The target was a DUF2508 family protein from Sporosarcina.

Target sequence: MFRRKNKLKREFDETLRTLMLDTREEWERAKSIEKYADDYDQEVMIRKKIAESNHFYLYKEAKIRNLGIE

Starting binder sequence: NALLDLLIKNLSIVQSINAMGTLLSELYEDDDYDEDTVKRVGKANLKLLKAMLKNAEAAGSGDMKKIAEALKELMEAFAEFAEEIAKALEENQ

Backbone model:
């Protein structure tokens, strides 16, 4: 049923957008911490990479669904 | 360093999940998949997406117990999602 699937898609897409924005904020926070960290801190760098990978997963899904994000 | 080793493992797992992709667009657009199948796979994917956010928050905290718990939940959510995708594909073969 097209109408029921459209409602499920819309609800899912709204939640995906929220989670994608939340993971973007986590990534921005990790980048900010790295910017102010002492010279070479592997732990801070790896924390940033984790946040980046989490966000990128949601970002790619949002792009595939054409949710109008950058 | 136990924390660093855990973070490296976390990164490896997240990168592996990231490489595998998803079929959600196909499920929503293809009339051959019924509503119950789409709902089941979508719920599993939402659980995975929420686990991804929790994992990022845990890694940012630096708390080893939170990081280990979040990673376990992420792996479980991913396994559940992968199973639901496989079931959906078999149901439509």

All structures and effects on binding are a model's predictions, not measurements.

## Design 1: L46->Y

Binder L46, in helix 3, lay against target F12 and T15. With L46->Y, the binder was a far weaker predicted hit than the parent sequence (the best design so far), which was retained. The model could not place the variant reliably, perhaps because tyrosine was too bulky for this site.

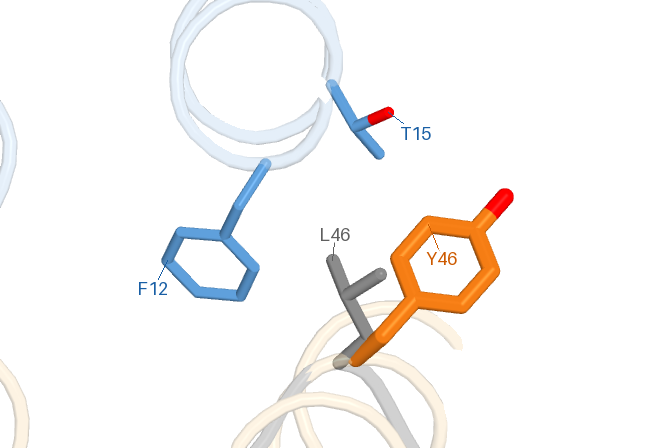
L46->Y beside target F12 and T15, with the old side chain gray, the new one orange and target residues blue. Here and below, any dashes link polar atoms that lie close in one sampled model; the discussion ignores those that don't recur across predictions.

## Design 2: L7->S

In helix 1, binder L7 rested on target E43, R47 and I50. When it became serine, predicted binding fell sharply. No dependable complex emerged, and the small, polar serine probably could not replace leucine's nonpolar surface.

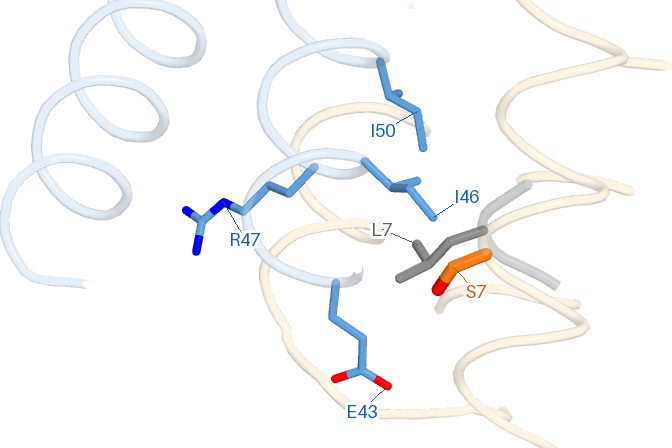
L7->S with target E43, I46, R47 and I50.

## Design 3: L4->N, N18->Q, G21->F

Binder L4 contacted target Q42, and loop residue G21 grazed target Y57. Binder N18 also met Y57 and hydrogen-bonded to target K60 and the S53 backbone. The three changes were a large predicted regression from the parent sequence. The binding geometry was unresolved, and although disrupting the N18 hydrogen bonds was a plausible cause, no change was isolated.

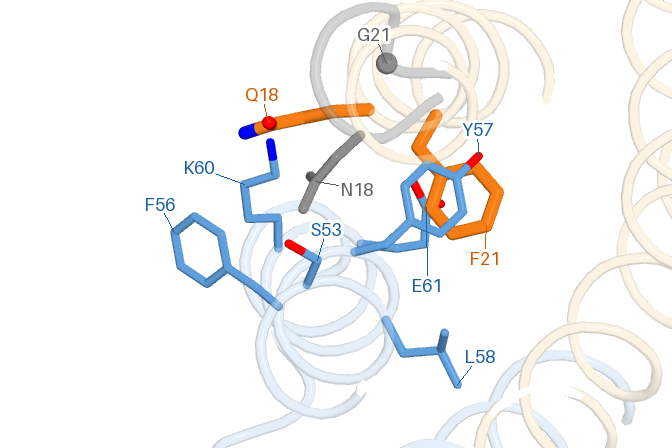
N18->Q and G21->F, overlaid on the parent pose, near target S53, Y57 and K60.

## Design 4: L7->K

Lysine replaced binder L7 beside target E43, R47 and I50. With this change included, the binder was expected to underperform the parent sequence severely. Its placement was uncertain. Lysine could in principle pair with E43, but nearby R47 and the loss of leucine's fit may have outweighed that.

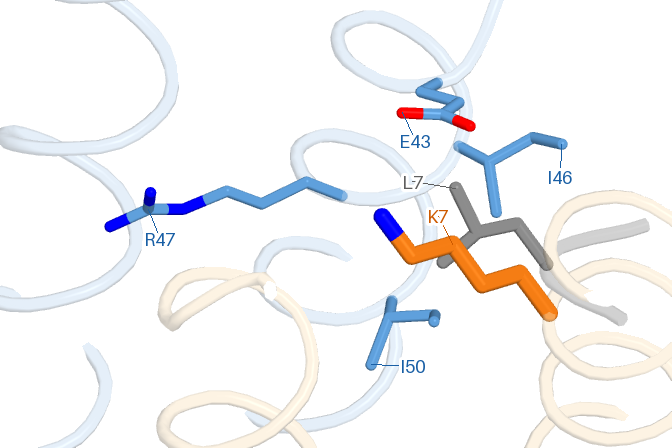
L7->K among target E43, I46, R47 and I50.

## Design 5: L11->I, D30->E, L48->K

Binder L11 sat against target I46, K49 and I50, the binder's D30 backbone hydrogen-bonded to target K5, and binder L48 touched target Y57. The variant was a much weaker predicted hit than the parent sequence. No contacts could be assigned with confidence. Altered branching at position 11 or the new charge at 48 could have spoiled nonpolar packing, but the effects were inseparable.

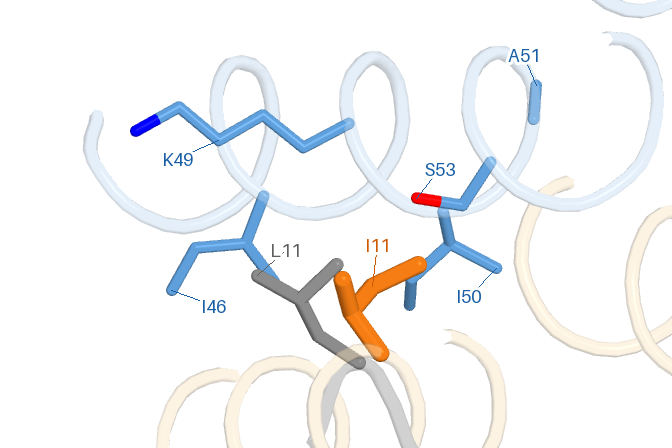
L11->I, overlaid on the parent pose, with target I46, K49 and I50.

## Design 6: A59->Q

Binder A59, in helix 3, contacted target I50 and made a backbone hydrogen bond to target R47. With glutamine there, modelled binding dropped steeply. The variant lacked a reliable pose, possibly because the longer side chain had no room.

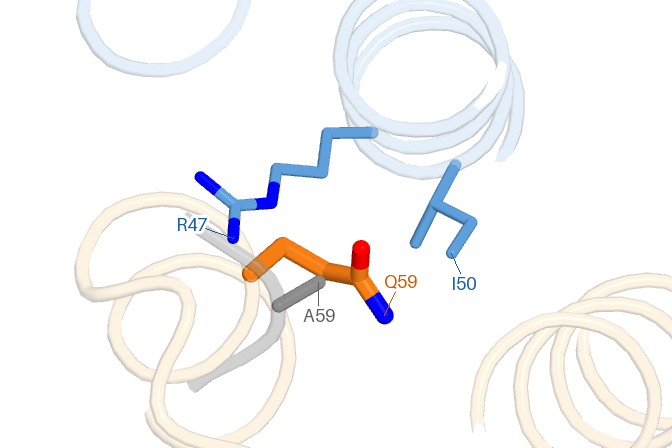
A59->Q, overlaid on the parent pose, beside target R47 and I50.

## Design 7: L7->F, L53->Y, E57->V

Binder L7 met target E43, R47 and I50, binder L53 met target D22 and T23, and binder E57 lay against the like-charged target E26. This combination was a major computed step back from the parent sequence. The complex was poorly defined. Either aromatic ring may have crowded a site suited to leucine, though no single change could be blamed.

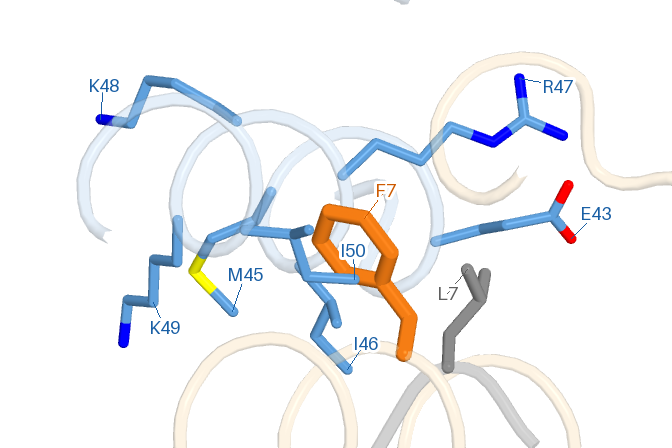
L7->F, overlaid on the parent pose, near target E43, R47 and I50.

## Design 8: L53->Q

Glutamine replaced binder L53, which bore on target D22 and T23 from helix 3. Carrying this change, the binder was predicted to fall far short of the parent sequence. Q53 kept both neighbors and reached target L19, but binder Y28, L48 and M52 lost contact with target K9, Y57 and L58, respectively. A polar amide here may have unsettled the wider interface.

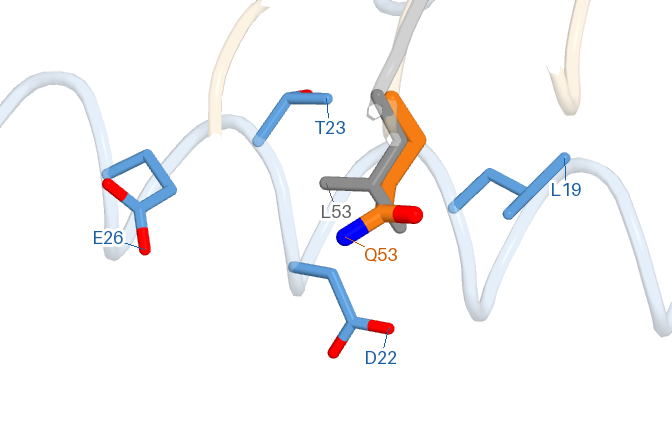
L53->Q with target L19, D22, T23 and E26.

## Design 9: L7->V

Binder L7, next to target E43, R47 and I50, was shortened to valine. The result was a far weaker predicted hit than the parent sequence. As with serine and lysine, no trustworthy pose resulted, suggesting that the site required leucine's reach and shape as well as its hydrophobicity.

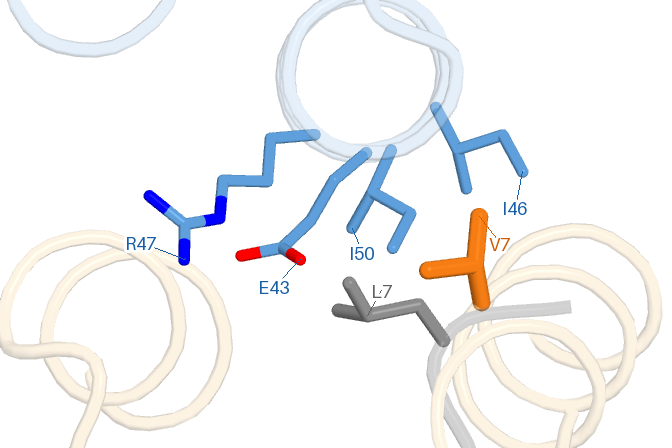
L7->V, overlaid on the parent pose, with target E43, I46, R47 and I50.

## Design 10: L4->K, D34->I, E57->F

Binder L4 and E57 contacted target Q42 and E26, respectively, while loop residue D34 only brushed target K5. When all three were changed, predicted binding went down greatly. The model settled on no clear arrangement, so contacts could not explain the loss.

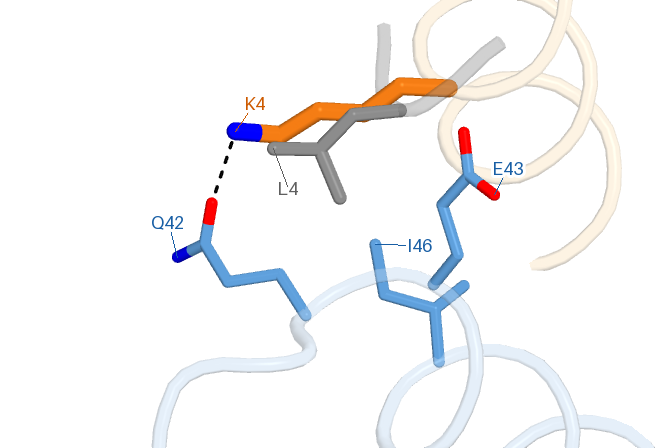
L4->K near target Q42, E43 and I46.

## Design 11: N45->Y

Binder N45, in helix 3, made marginal contact with target Y57 and R65. Tyrosine there was a large predicted regression, leaving the starting binder as the parent sequence. The variant could not be positioned with confidence, and its ring may have been too large for the gap.

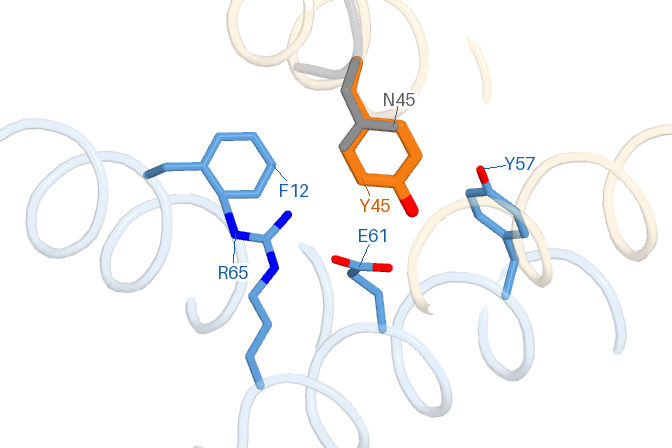
N45->Y, overlaid on the parent pose, among target F12, Y57, E61 and R65.

## Design 12: G60->N

Binder G60, in helix 3, scarcely reached target R47. With asparagine in its place, the binder was predicted to outbind the parent sequence, and the change was carried forward. N60 hydrogen-bonded to both the side chain and backbone of target E26 and rested on target A30. It probably supplied an anchor where glycine had no side chain to offer.

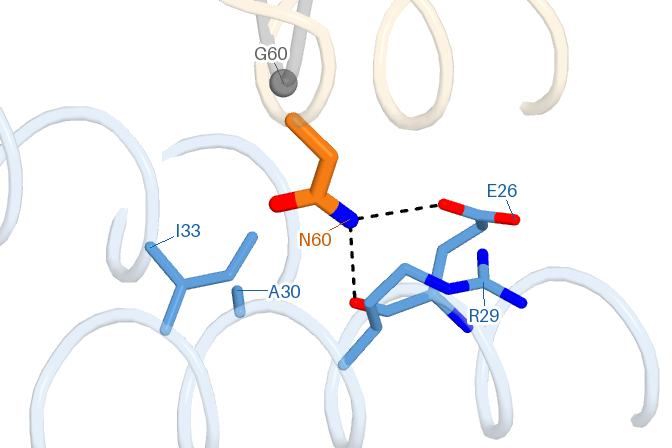
G60->N with target E26, R29, A30 and I33.

## Design 13: E57->K

Binder E57 held its negative charge close to target E26. With E57->K, the binder was a stronger predicted hit than the parent sequence, and the change was kept. K57 still lay against E26. No salt bridge was modelled, so the gain likely reflected relief of charge repulsion.

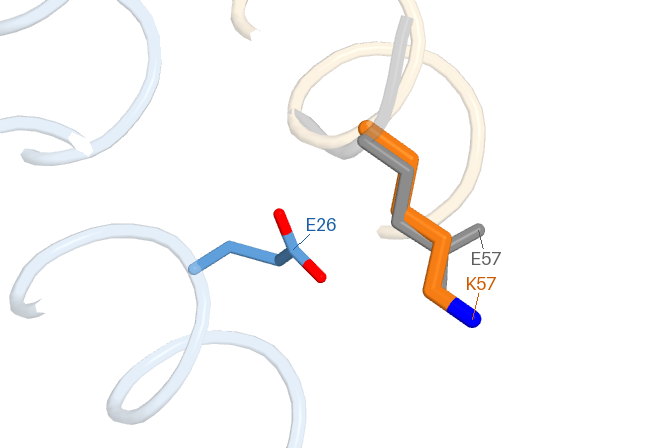
E57->K beside target E26.

## Design 14: A56->G

In the parent sequence, binder A56 nestled against target E26, A51 and N54. When it became glycine, predicted binding fell steeply, and the change was discarded. G56 only skimmed E26 and N54. Binder M52 gained a backbone hydrogen bond to N54, but binder L7, M52 and N60 lost contact with target I50, L58 and A30, respectively. Alanine's methyl group probably filled a small hollow and steadied helix 3.

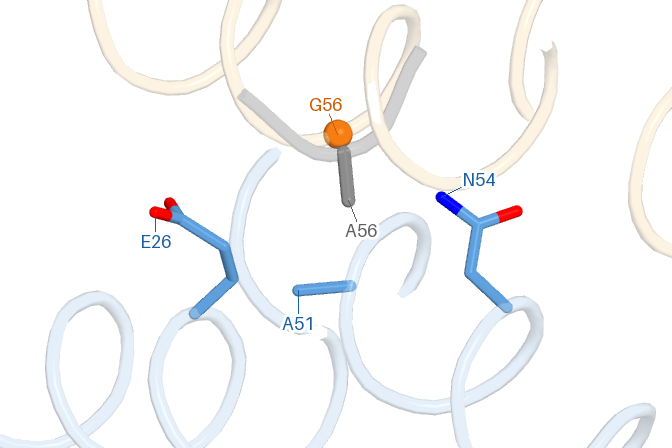
A56->G with target E26, A51 and N54.

## Design 15: Q15->E

Binder Q15, in helix 1, lightly touched target S53. Glutamate brought essentially no predicted difference from the parent sequence and was not adopted. E15 remained just as peripheral, which may explain the tolerance. Elsewhere, binder N45 gained a hydrogen bond to target Y57 without evident benefit.

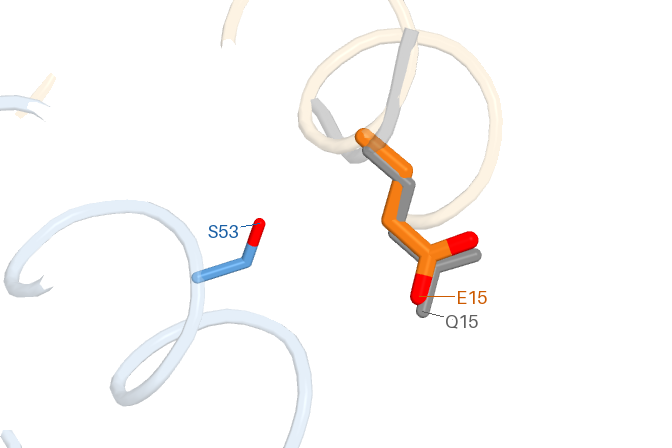
Q15->E beside target S53.

## Design 16: I8->K, L24->Y, D30->F

Binder I8 contacted target I46, binder L24 in helix 2 contacted target F12, and the backbone of loop residue D30 hydrogen-bonded to target K5. With all three changes included, the binder was expected to outbind the parent sequence, and all were kept.

K8 still met I46, Y24 lay against target E61 and R65, and F30 retained the backbone bond while leaning on target K5 and K9. Binder N18 gained a hydrogen bond to the target's Y57 backbone and binder N45 gained one to R65, whereas binder Y28 left F12. Aromatic rings lying along long, charged side chains may have helped, but no change was tested alone.

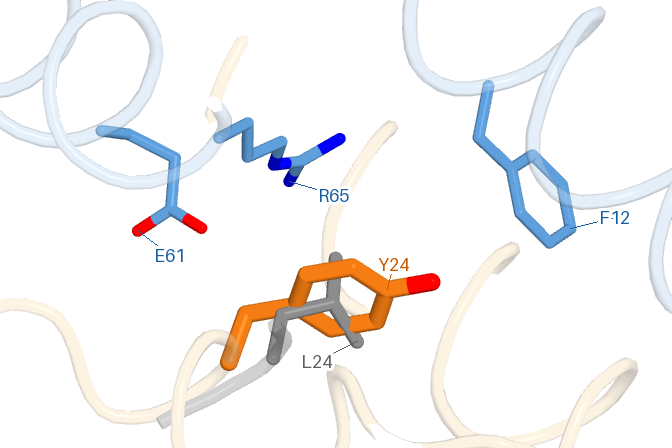
L24->Y with target F12, E61 and R65.

## Final design and target preferences

The best design overall combined I8->K, L24->Y, D30->F, E57->K and G60->N. It was predicted to bind far better than the starting binder, with a confidently modelled interface.

Final sequence: NALLDLLKKNLSIVQSINAMGTLYSELYEFDDYDEDTVKRVGKANLKLLKAMLKNAKAANSGDMKKIAEALKELMEAFAEFAEEIAKALEENQ

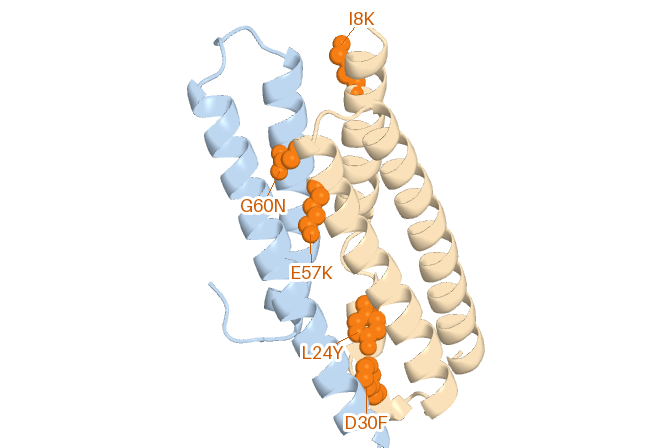
The final complex, with the target pale blue, the binder pale orange and side chains that differ from the start as orange spheres.

The predictions favored a closely fitted, largely nonpolar face on binder helices 1 and 3. Leucine suited binder positions 7 and 11 around target I50, position 46 at target F12 and T15, and position 53 at target D22 and T23. Alanine suited positions 56 and 59, and binder N18 supplied hydrogen bonds, although positions 11 and 18 were varied only in combination.

Near target E26, the predictions favored a hydrogen-bonding asparagine at binder position 60 and lysine over glutamate at 57. Aromatic residues at 24 and 30 were supported only as a set with K8. The predictions argued against serine, lysine or valine at binder position 7, glutamine at 53, glycine at 56, and added bulk at 45, 46 or 59.